The target is a YolD-like family protein from Paenibacillus.

Target sequence: MKSSANRENEKLAKVLSEALQDQKFIILKIYDENGDRQITGLITQIDQEFRRLKVSHEDGIDWIPLDDLLSAEIAINYTESFN

Starting nanobody binder, numbered sequentially along the chain: QVQLQESGGGLVQAGGSLRLSCAASGGTGLISAMAWFRQAPGKAREFAAGIRWSGGITDYEDSVKGRFTISRDNAKNTMYLQMNSLKPEDTAVYYCAALNVLRKVSSLREPEYDYWGKGTQVTVSS

The predicted pose of the binder on its target:
């Protein structure tokens, strides 16, 4: 494991922790062998034993393996839809 | 950010007991394991005891097994190390450490934990 990989994991952990603790909408990019997916939703659970995220989104509920997670960012701009 | 704060260190005579505490705060929902490491003067920092969040699986360095007990209070996000039958060889700075669930780690003895406290001194006199 390289030092830059650890730094990327730390950044990802900060985003996930903020999203879970503050119940903020999050944009997730997820690996799929048929092409990467993007989900916008709310993290409702992190399962440490099975290393999965439970995400509630407009199409339902998914469990996302942490190993498939490519990136995450807070969807904070959705609260600024008025201007 | 996860922050770890140790307490409970001090001076004790050989054969005595101490209880260390490590309080975790700031984004603790991603912590998957916690551990105590120790560093004696002039020595490398080494694993002493660890505990997984789920299932409560523990591991101990051989030299402390049977004398030290690691535990966790889920409600307080606090890990404890009960240290009994202390020996002068146990003199060290004790560090609290935590792993985040994003790490693919198969052992509690991982030397590079993600989060570290500042340490608390334990001194055991003869």
């Amino acid at each position: 494991m390289k030092s830059s990989a650890n730094r990327e994991n730390e950044k990802l952990a900060k985003v996930l922790s903020e999203a879970l603790q503050d119940q903020k909408f999050i944009i997730l990019k997820i690996y799929d062998e048929n092409g990467d997916r993007q989900i916008t939703g709310l993290i409702t659970q992190i399962d440490q034993e099975f290393r999965r995220l439970k995400v509630s989104h407009e199409d339902g509920i998914d469990w996302i393996p942490l190993d498939d997670l490519l990136s995450a960012e807070i969807a904070i701009n959705y609260t600024e839809s008025f201007n | 950010q996860v922050q770890l704060q140790e307490s409970g260190g001090g001076l004790v005579q050989a054969g005595g007991s101490l209880r260390l505490s490590c309080a975790a705060s700031g984004g603790t929902g991603l912590i998957s394991a916690m551990a105590w490491f120790r560093q004696a003067p002039g020595k490398a920092r080494e694993f002493a005891a660890g505990i997984r969040w789920s299932g409560g699986i523990t591991d101990y360095e051989d030299s402390v097994k049977g004398r030290f007990t690691i535990s966790r209070d889920n409600a307080k996000n606090t890990m404890y190390l009960q240290m009994n039958s202390l020996k002068p060889e146990d003199t060290a700075v004790y560090y609290c450490a935590a792993l985040n669930v994003l790490r693919k780690v198969s052992s509690l003895r991982e030397p590079e934990y993600d989060y570290w406290g500042k340490g608390t001194q334990v001194t055991v006199s003869s």

None of these binders has been made or tested, so every structure and binding effect here is a prediction.

## Mutant 1

Q: What does p.Val101Tyr do in the binder's CDR3?

A: Predicted affinity stays about the same. Val101 lies against target Gln48 and Leu66. Tyrosine instead contacts target Ala13 and Ile46 and hydrogen-bonds to Ser17 and the Ala13 backbone, keeping the backbone bond to Arg51. Meanwhile, binder Leu30 loses target Ala13 and Leu16, so gains and losses may cancel. The starting design remains the parent sequence.

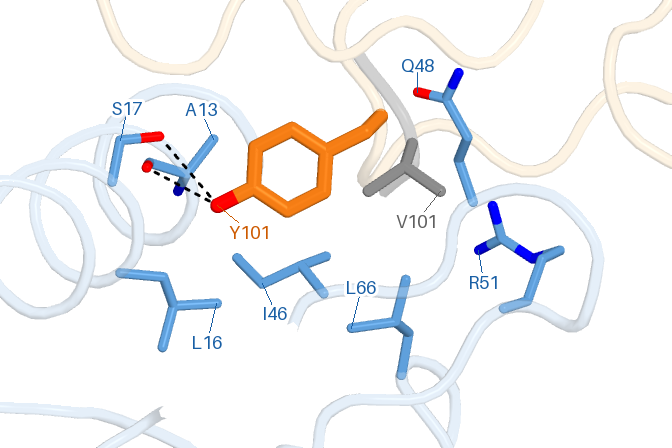
p.Val101Tyr near target Ala13, Ser17, Ile46 and Gln48, with the old side chain gray, the new one orange and target residues blue. Here and below, any dashes link polar atoms that lie close in one sampled model; a bond that most other predictions lack is treated as absent in the text.

## Mutant 2

Q: How does p.Leu30Met in CDR1 fare?

A: By the model, binding hardly changes, and the edit is not kept. Methionine preserves leucine's contacts with Ala13, Leu16 and Ser17 on a target helix but loses Ile46, and binder Gly29 loses its backbone bond to target Gln48. Another flexible hydrophobic side chain seems an adequate substitute here.

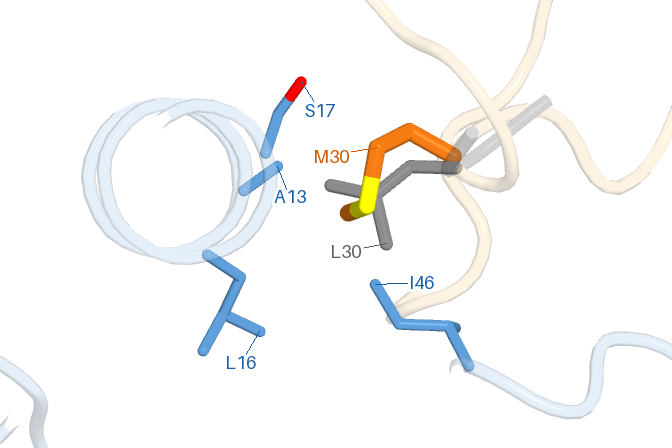
p.Leu30Met beside target Ala13, Leu16, Ser17 and Ile46.

## Mutant 3

Q: What follows from p.Gly27Tyr/p.Leu102Gln/p.Lys104His?

A: Predicted affinity falls, and the parent sequence stays. In the parent, CDR1's Gly27 makes a backbone bond to target Gln21. In CDR3, Leu102 nestles among target Asn9, Leu12, Ala13, Leu16 and Leu66, while Lys104 forms a salt bridge with target Asp67. Polar glutamine probably suits that greasy patch poorly, but the mutant cannot be placed reliably, and no edit can be singled out.

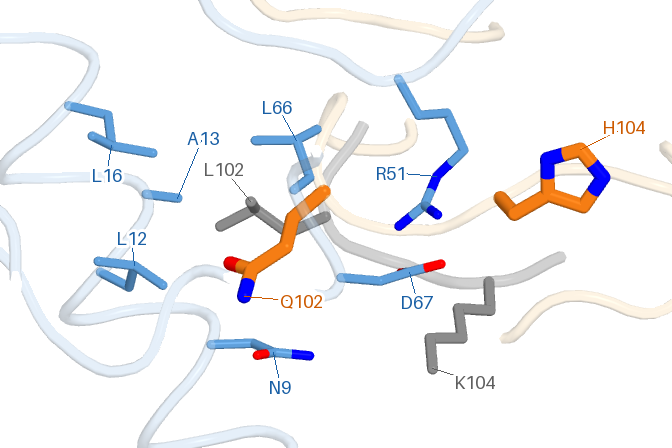
p.Leu102Gln/p.Lys104His laid onto the parent's pose, near target Leu12, Leu16, Leu66 and Asp67.

## Mutant 4

Q: And p.Lys104Leu/p.Glu112Asp, both in CDR3?

A: This mutant is predicted to bind more weakly and is set aside. Its position on the target is uncertain. Leucine cannot reproduce lysine's salt bridge to target Asp67, whereas binder Glu112 only grazes target Asn6 in the parent. The missing charge is the likelier cause.

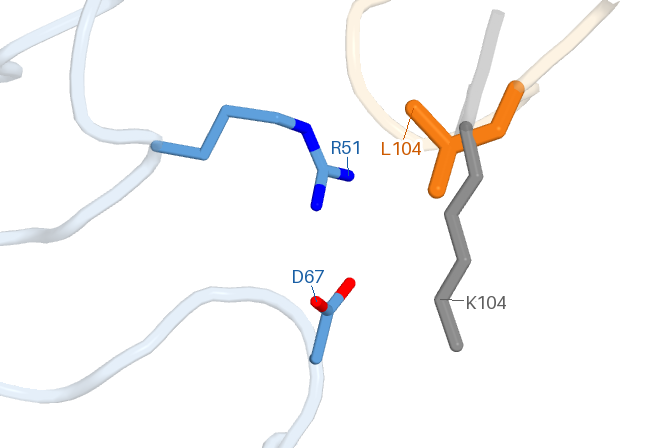
p.Lys104Leu with target Arg51 and Asp67.

## Mutant 5

Q: Where does p.Arg103Ser/p.Lys104Gly lead?

A: The binder is less likely to bind, by the model, so neither edit is kept. The parent's Arg103 only brushes target Asn6, Asn9 and Arg51. No dependable pose emerges, but removing both positive side chains, including the partner of target Asp67, plausibly loosens CDR3's hold.

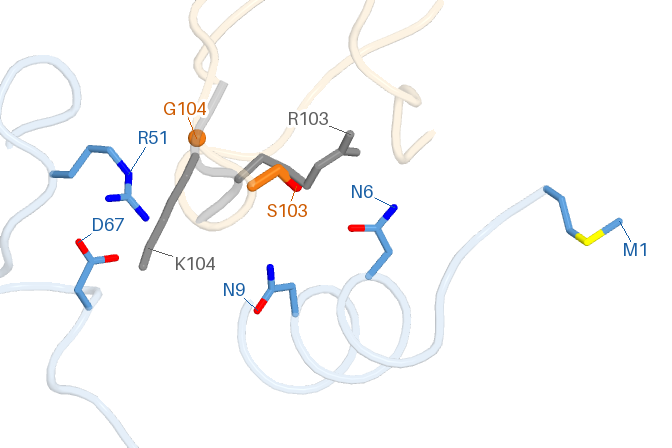
p.Arg103Ser/p.Lys104Gly near target Asn6, Asn9, Arg51 and Asp67.

## Mutant 6

Q: How does CDR1 take p.Gly29Ser/p.Leu30Arg?

A: Predicted affinity decreases, and the parent sequence stands. Its Gly29 backbone bonds to target Gln48, and its Leu30 covers a largely nonpolar surface including target Leu16 and Ile46. Burying arginine's charge there could be costly, although the mutant's placement is unresolved and serine may contribute.

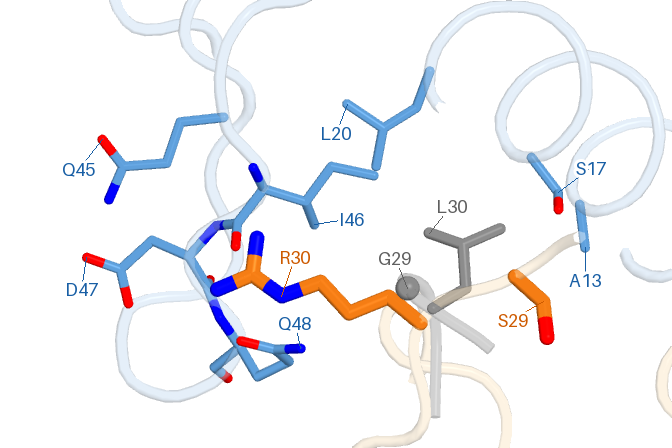
p.Gly29Ser/p.Leu30Arg laid onto the parent's pose, near target Ala13, Ser17, Ile46 and Gln48.

## Mutant 7

Q: What about p.Leu30Thr/p.Ser54His/p.Arg103Leu, one edit in each CDR?

A: The model predicts weaker binding, and the mutant is dropped. Threonine is shorter and more polar than binder Leu30, histidine adds bulk where Ser54 meets target Glu49, and leucine removes the charge at binder position 103. Any of these could matter; without a trustworthy pose, the contacts cannot say which.

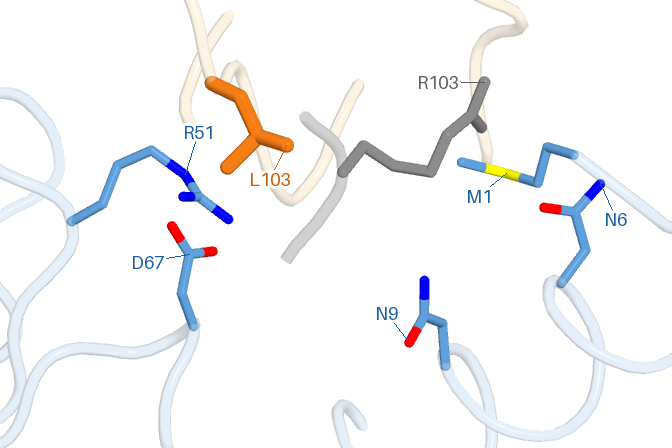
p.Arg103Leu laid onto the parent's pose, near target Asn6, Asn9 and Arg51.

## Mutant 8

Q: What is the effect of p.Ser32Arg in CDR1?

A: Predicted affinity is roughly unchanged, and the parent sequence is retained. Binder Ser32 has no lasting contact with the target, which may explain the indifference. The mutant's pose is too uncertain to show where the arginine goes.

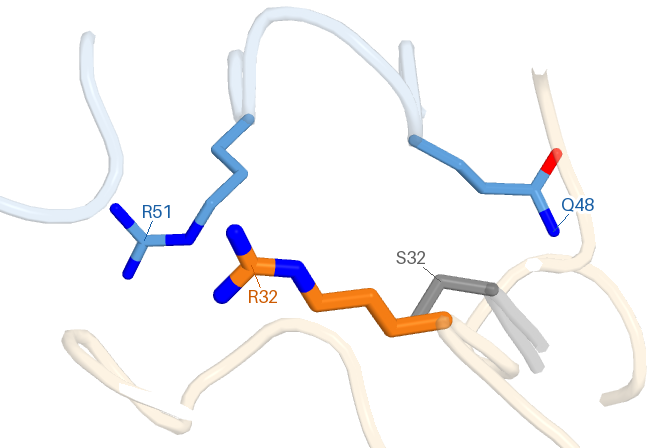
p.Ser32Arg with target Gln48 and Arg51.

## Mutant 9

Q: How does p.Gly27Lys/p.Lys104Asn compare?

A: Predicted affinity falls, so these edits are discarded. Lysine replaces the glycine whose backbone bonds to target Gln21, and neutral asparagine cannot form a salt bridge with target Asp67. No clear pose results. Every mutant replacing binder Lys104 has fared worse, which suggests the charge matters, though each carries other edits too.

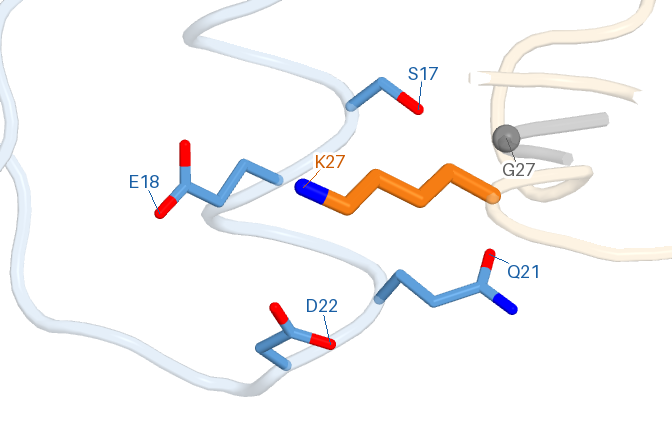
p.Gly27Lys near target Ser17, Glu18, Gln21 and Asp22.

## Mutant 10

Q: What happens with p.Gly29Lys/p.Val101Leu?

A: Predicted affinity rises sharply, and this becomes the parent sequence. Binder Lys29 gives up glycine's backbone bond to target Gln48 but lies against target Leu20 and Ile46, presumably using its long hydrocarbon stem. Binder Leu101 keeps valine's contacts and adds packing against target Arg51. Binder Thr28 now supplies a backbone bond to target Gln48, and binder Arg103 hydrogen-bonds to target Asn6. Fuller packing probably explains the gain, but the two edits' shares are unknown.

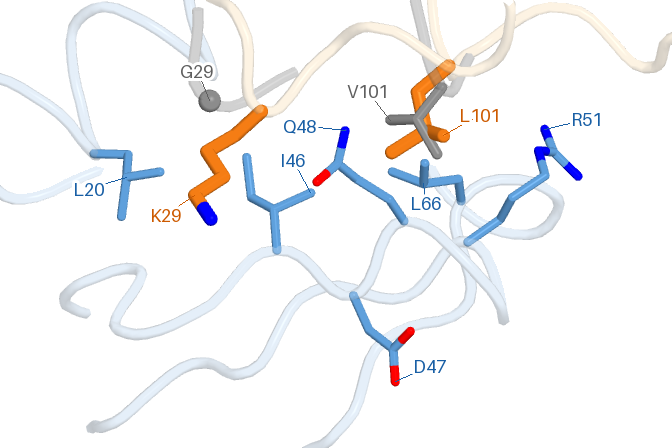
p.Gly29Lys/p.Val101Leu among target Leu20, Ile46, Gln48, Arg51 and Leu66.

## Mutant 11

Q: What does p.Arg103Tyr do in CDR3?

A: The mutant is predicted to bind more weakly and is not adopted. Tyrosine touches and hydrogen-bonds to target Asn6, as arginine does, so the contacts do not explain the drop. Arginine's charge or flexibility may matter.

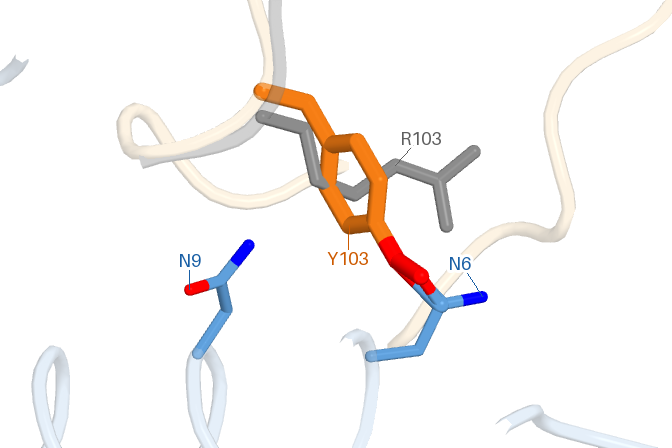
p.Arg103Tyr beside target Asn6 and Asn9.

## Mutant 12

Q: How does p.Leu101Phe in CDR3 turn out?

A: Predicted affinity decreases, so leucine stays. Phenylalanine keeps target Leu66 and the backbone bond to Arg51, but trades packing on Gln48 and Arg51 for Ala13, Leu16 and Ile46. Binder Lys29 loses target Leu20 and Ile46, and binder Thr28 exchanges its bond to target Gln48 for one to Ser17. Like tyrosine earlier, the ring seems to compete with CDR1 for the same surface.

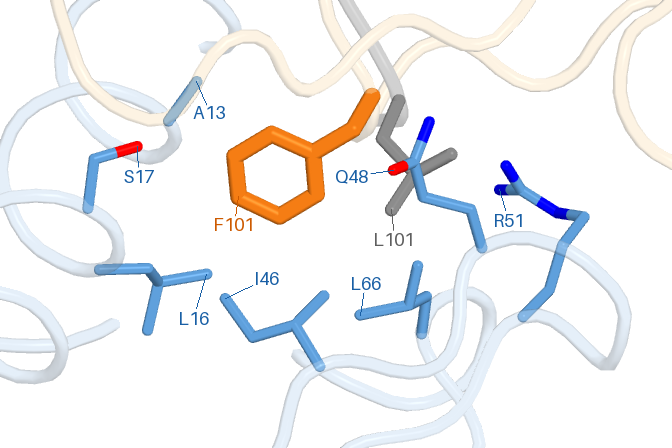
p.Leu101Phe among target Ala13, Leu16, Ile46, Gln48, Arg51 and Leu66.

## Mutant 13

Q: What comes of p.Ser32Gly/p.Gly56Ser/p.Ser107Arg, in CDR1, CDR2 and CDR3 respectively?

A: Predicted affinity increases, and all three edits join the parent sequence. None of these positions steadily touches the target, before or after. Binder Leu102 even loses its backbone bond to target Arg51, and binder Arg103 its bond to target Asn6. The contacts leave the gain unexplained; altered loop shape or overall charge is a possibility.

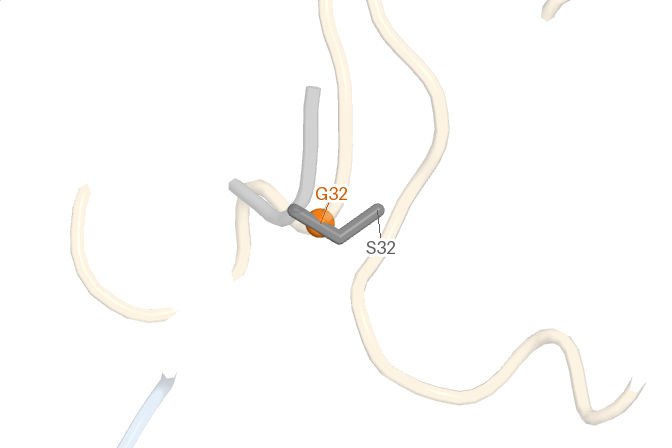
p.Ser32Gly, with no target residue close enough to be drawn.

## Mutant 14

Q: What does p.Tyr115Trp change in CDR3?

A: This mutant is predicted to bind more tightly and becomes the parent sequence. Tyrosine merely skims target Ala13, whereas tryptophan rests against Ala13 and Glu10 and hydrogen-bonds to Glu10. Its larger ring and NH donor seem well suited to this helix. Binder Asp114 also loses an unfavorable like-charge encounter with target Glu10, and binder Asn100 gains a bond to the backbone of target Asn9.

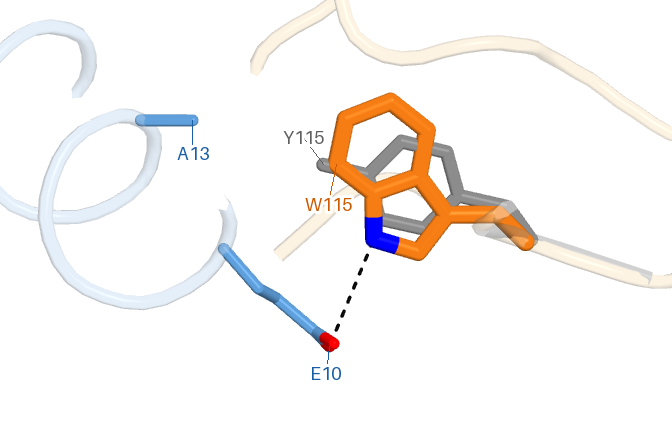
p.Tyr115Trp beside target Glu10 and Ala13.

## Mutant 15

Q: How does p.Leu30Met/p.Leu101Tyr fare?

A: Predicted affinity falls steeply, and the parent sequence is kept. Its Leu30 contacts target Ala13 and Ser17, and its Leu101 contacts target Gln48, Arg51 and Leu66. Methionine and tyrosine were each tolerated alone in the starting design. Together, and with binder Lys29 now present, they may crowd one patch, though no reliable pose confirms this.

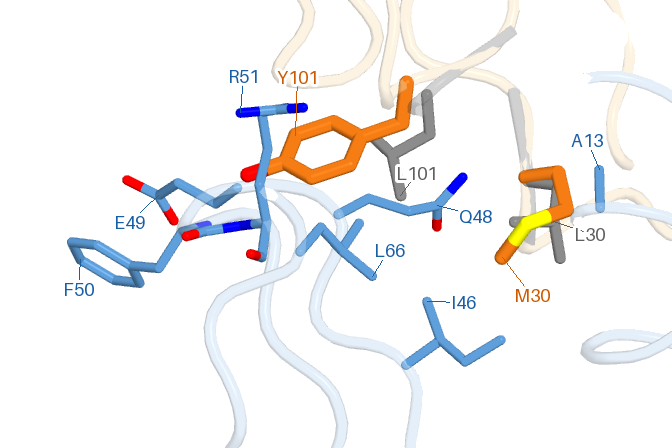
p.Leu30Met/p.Leu101Tyr laid onto the parent's pose, near target Ala13, Ile46, Gln48, Arg51 and Leu66.

## Mutant 16

Q: What results from p.Trp53Tyr/p.Pro111Ala/p.Trp115Tyr?

A: The mutant is far less likely to bind, by the model, and is not kept. In CDR2, Trp53 only grazes target Gln48, while Tyr53 hydrogen-bonds to it and packs against it and Glu49, though binder Ser54 loses target Glu49. Binder position 111 has no steady contact either way. Restoring Tyr115 forfeits the hold on target Glu10, and binder Asn100 loses its bond to target Asn9. That reversal probably explains part of the fall; losing proline's rigidity or Trp53's bulk may add to it.

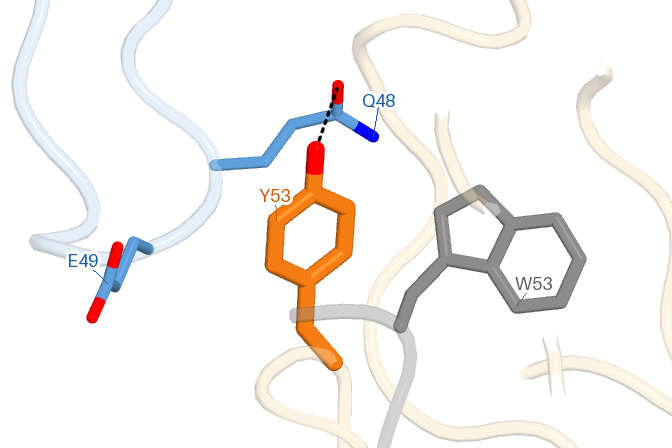
p.Trp53Tyr beside target Gln48 and Glu49.

## The resulting design

Mutant 14 is the best overall, carrying p.Gly29Lys/p.Ser32Gly/p.Gly56Ser/p.Val101Leu/p.Ser107Arg/p.Tyr115Trp. It is predicted to bind far more tightly than the starting design, with a confidently modelled interface.

Final sequence: QVQLQESGGGLVQAGGSLRLSCAASGGTKLIGAMAWFRQAPGKAREFAAGIRWSGSITDYEDSVKGRFTISRDNAKNTMYLQMNSLKPEDTAVYYCAALNLLRKVSRLREPEYDWWGKGTQVTVSS

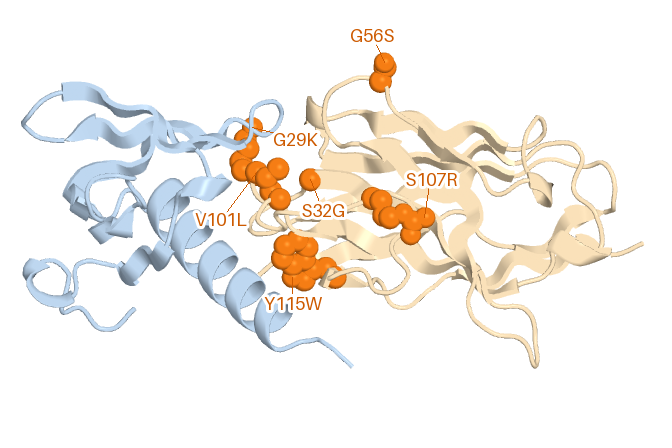
The whole final complex, with the target pale blue, the binder pale orange and side chains that differ from the start as orange spheres.

## What the predictions favor

The predictions favor an aliphatic center: binder Leu102 against target Leu12, Ala13, Leu16 and Leu66, binder Leu101 against target Gln48, Arg51 and Leu66, and a leucine-like residue at binder position 30 over target Ala13 and Ser17.

Around it, they favor a long side chain such as binder Lys29 across target Leu20 and Ile46, and tryptophan at binder position 115 for target Glu10 and Ala13. Arginine is preferred to tyrosine at binder position 103, and lysine at 104, facing target Asp67, appears worth keeping. Binder backbone bonds to target Gln48 and Arg51 help frame the modelled interface.

The predictions argue against aromatic rings at binder position 101 once Lys29 is present. Less firmly, because the edits come in combinations, they also discourage polar or charged residues at binder positions 30 and 102 and replacement of Lys104.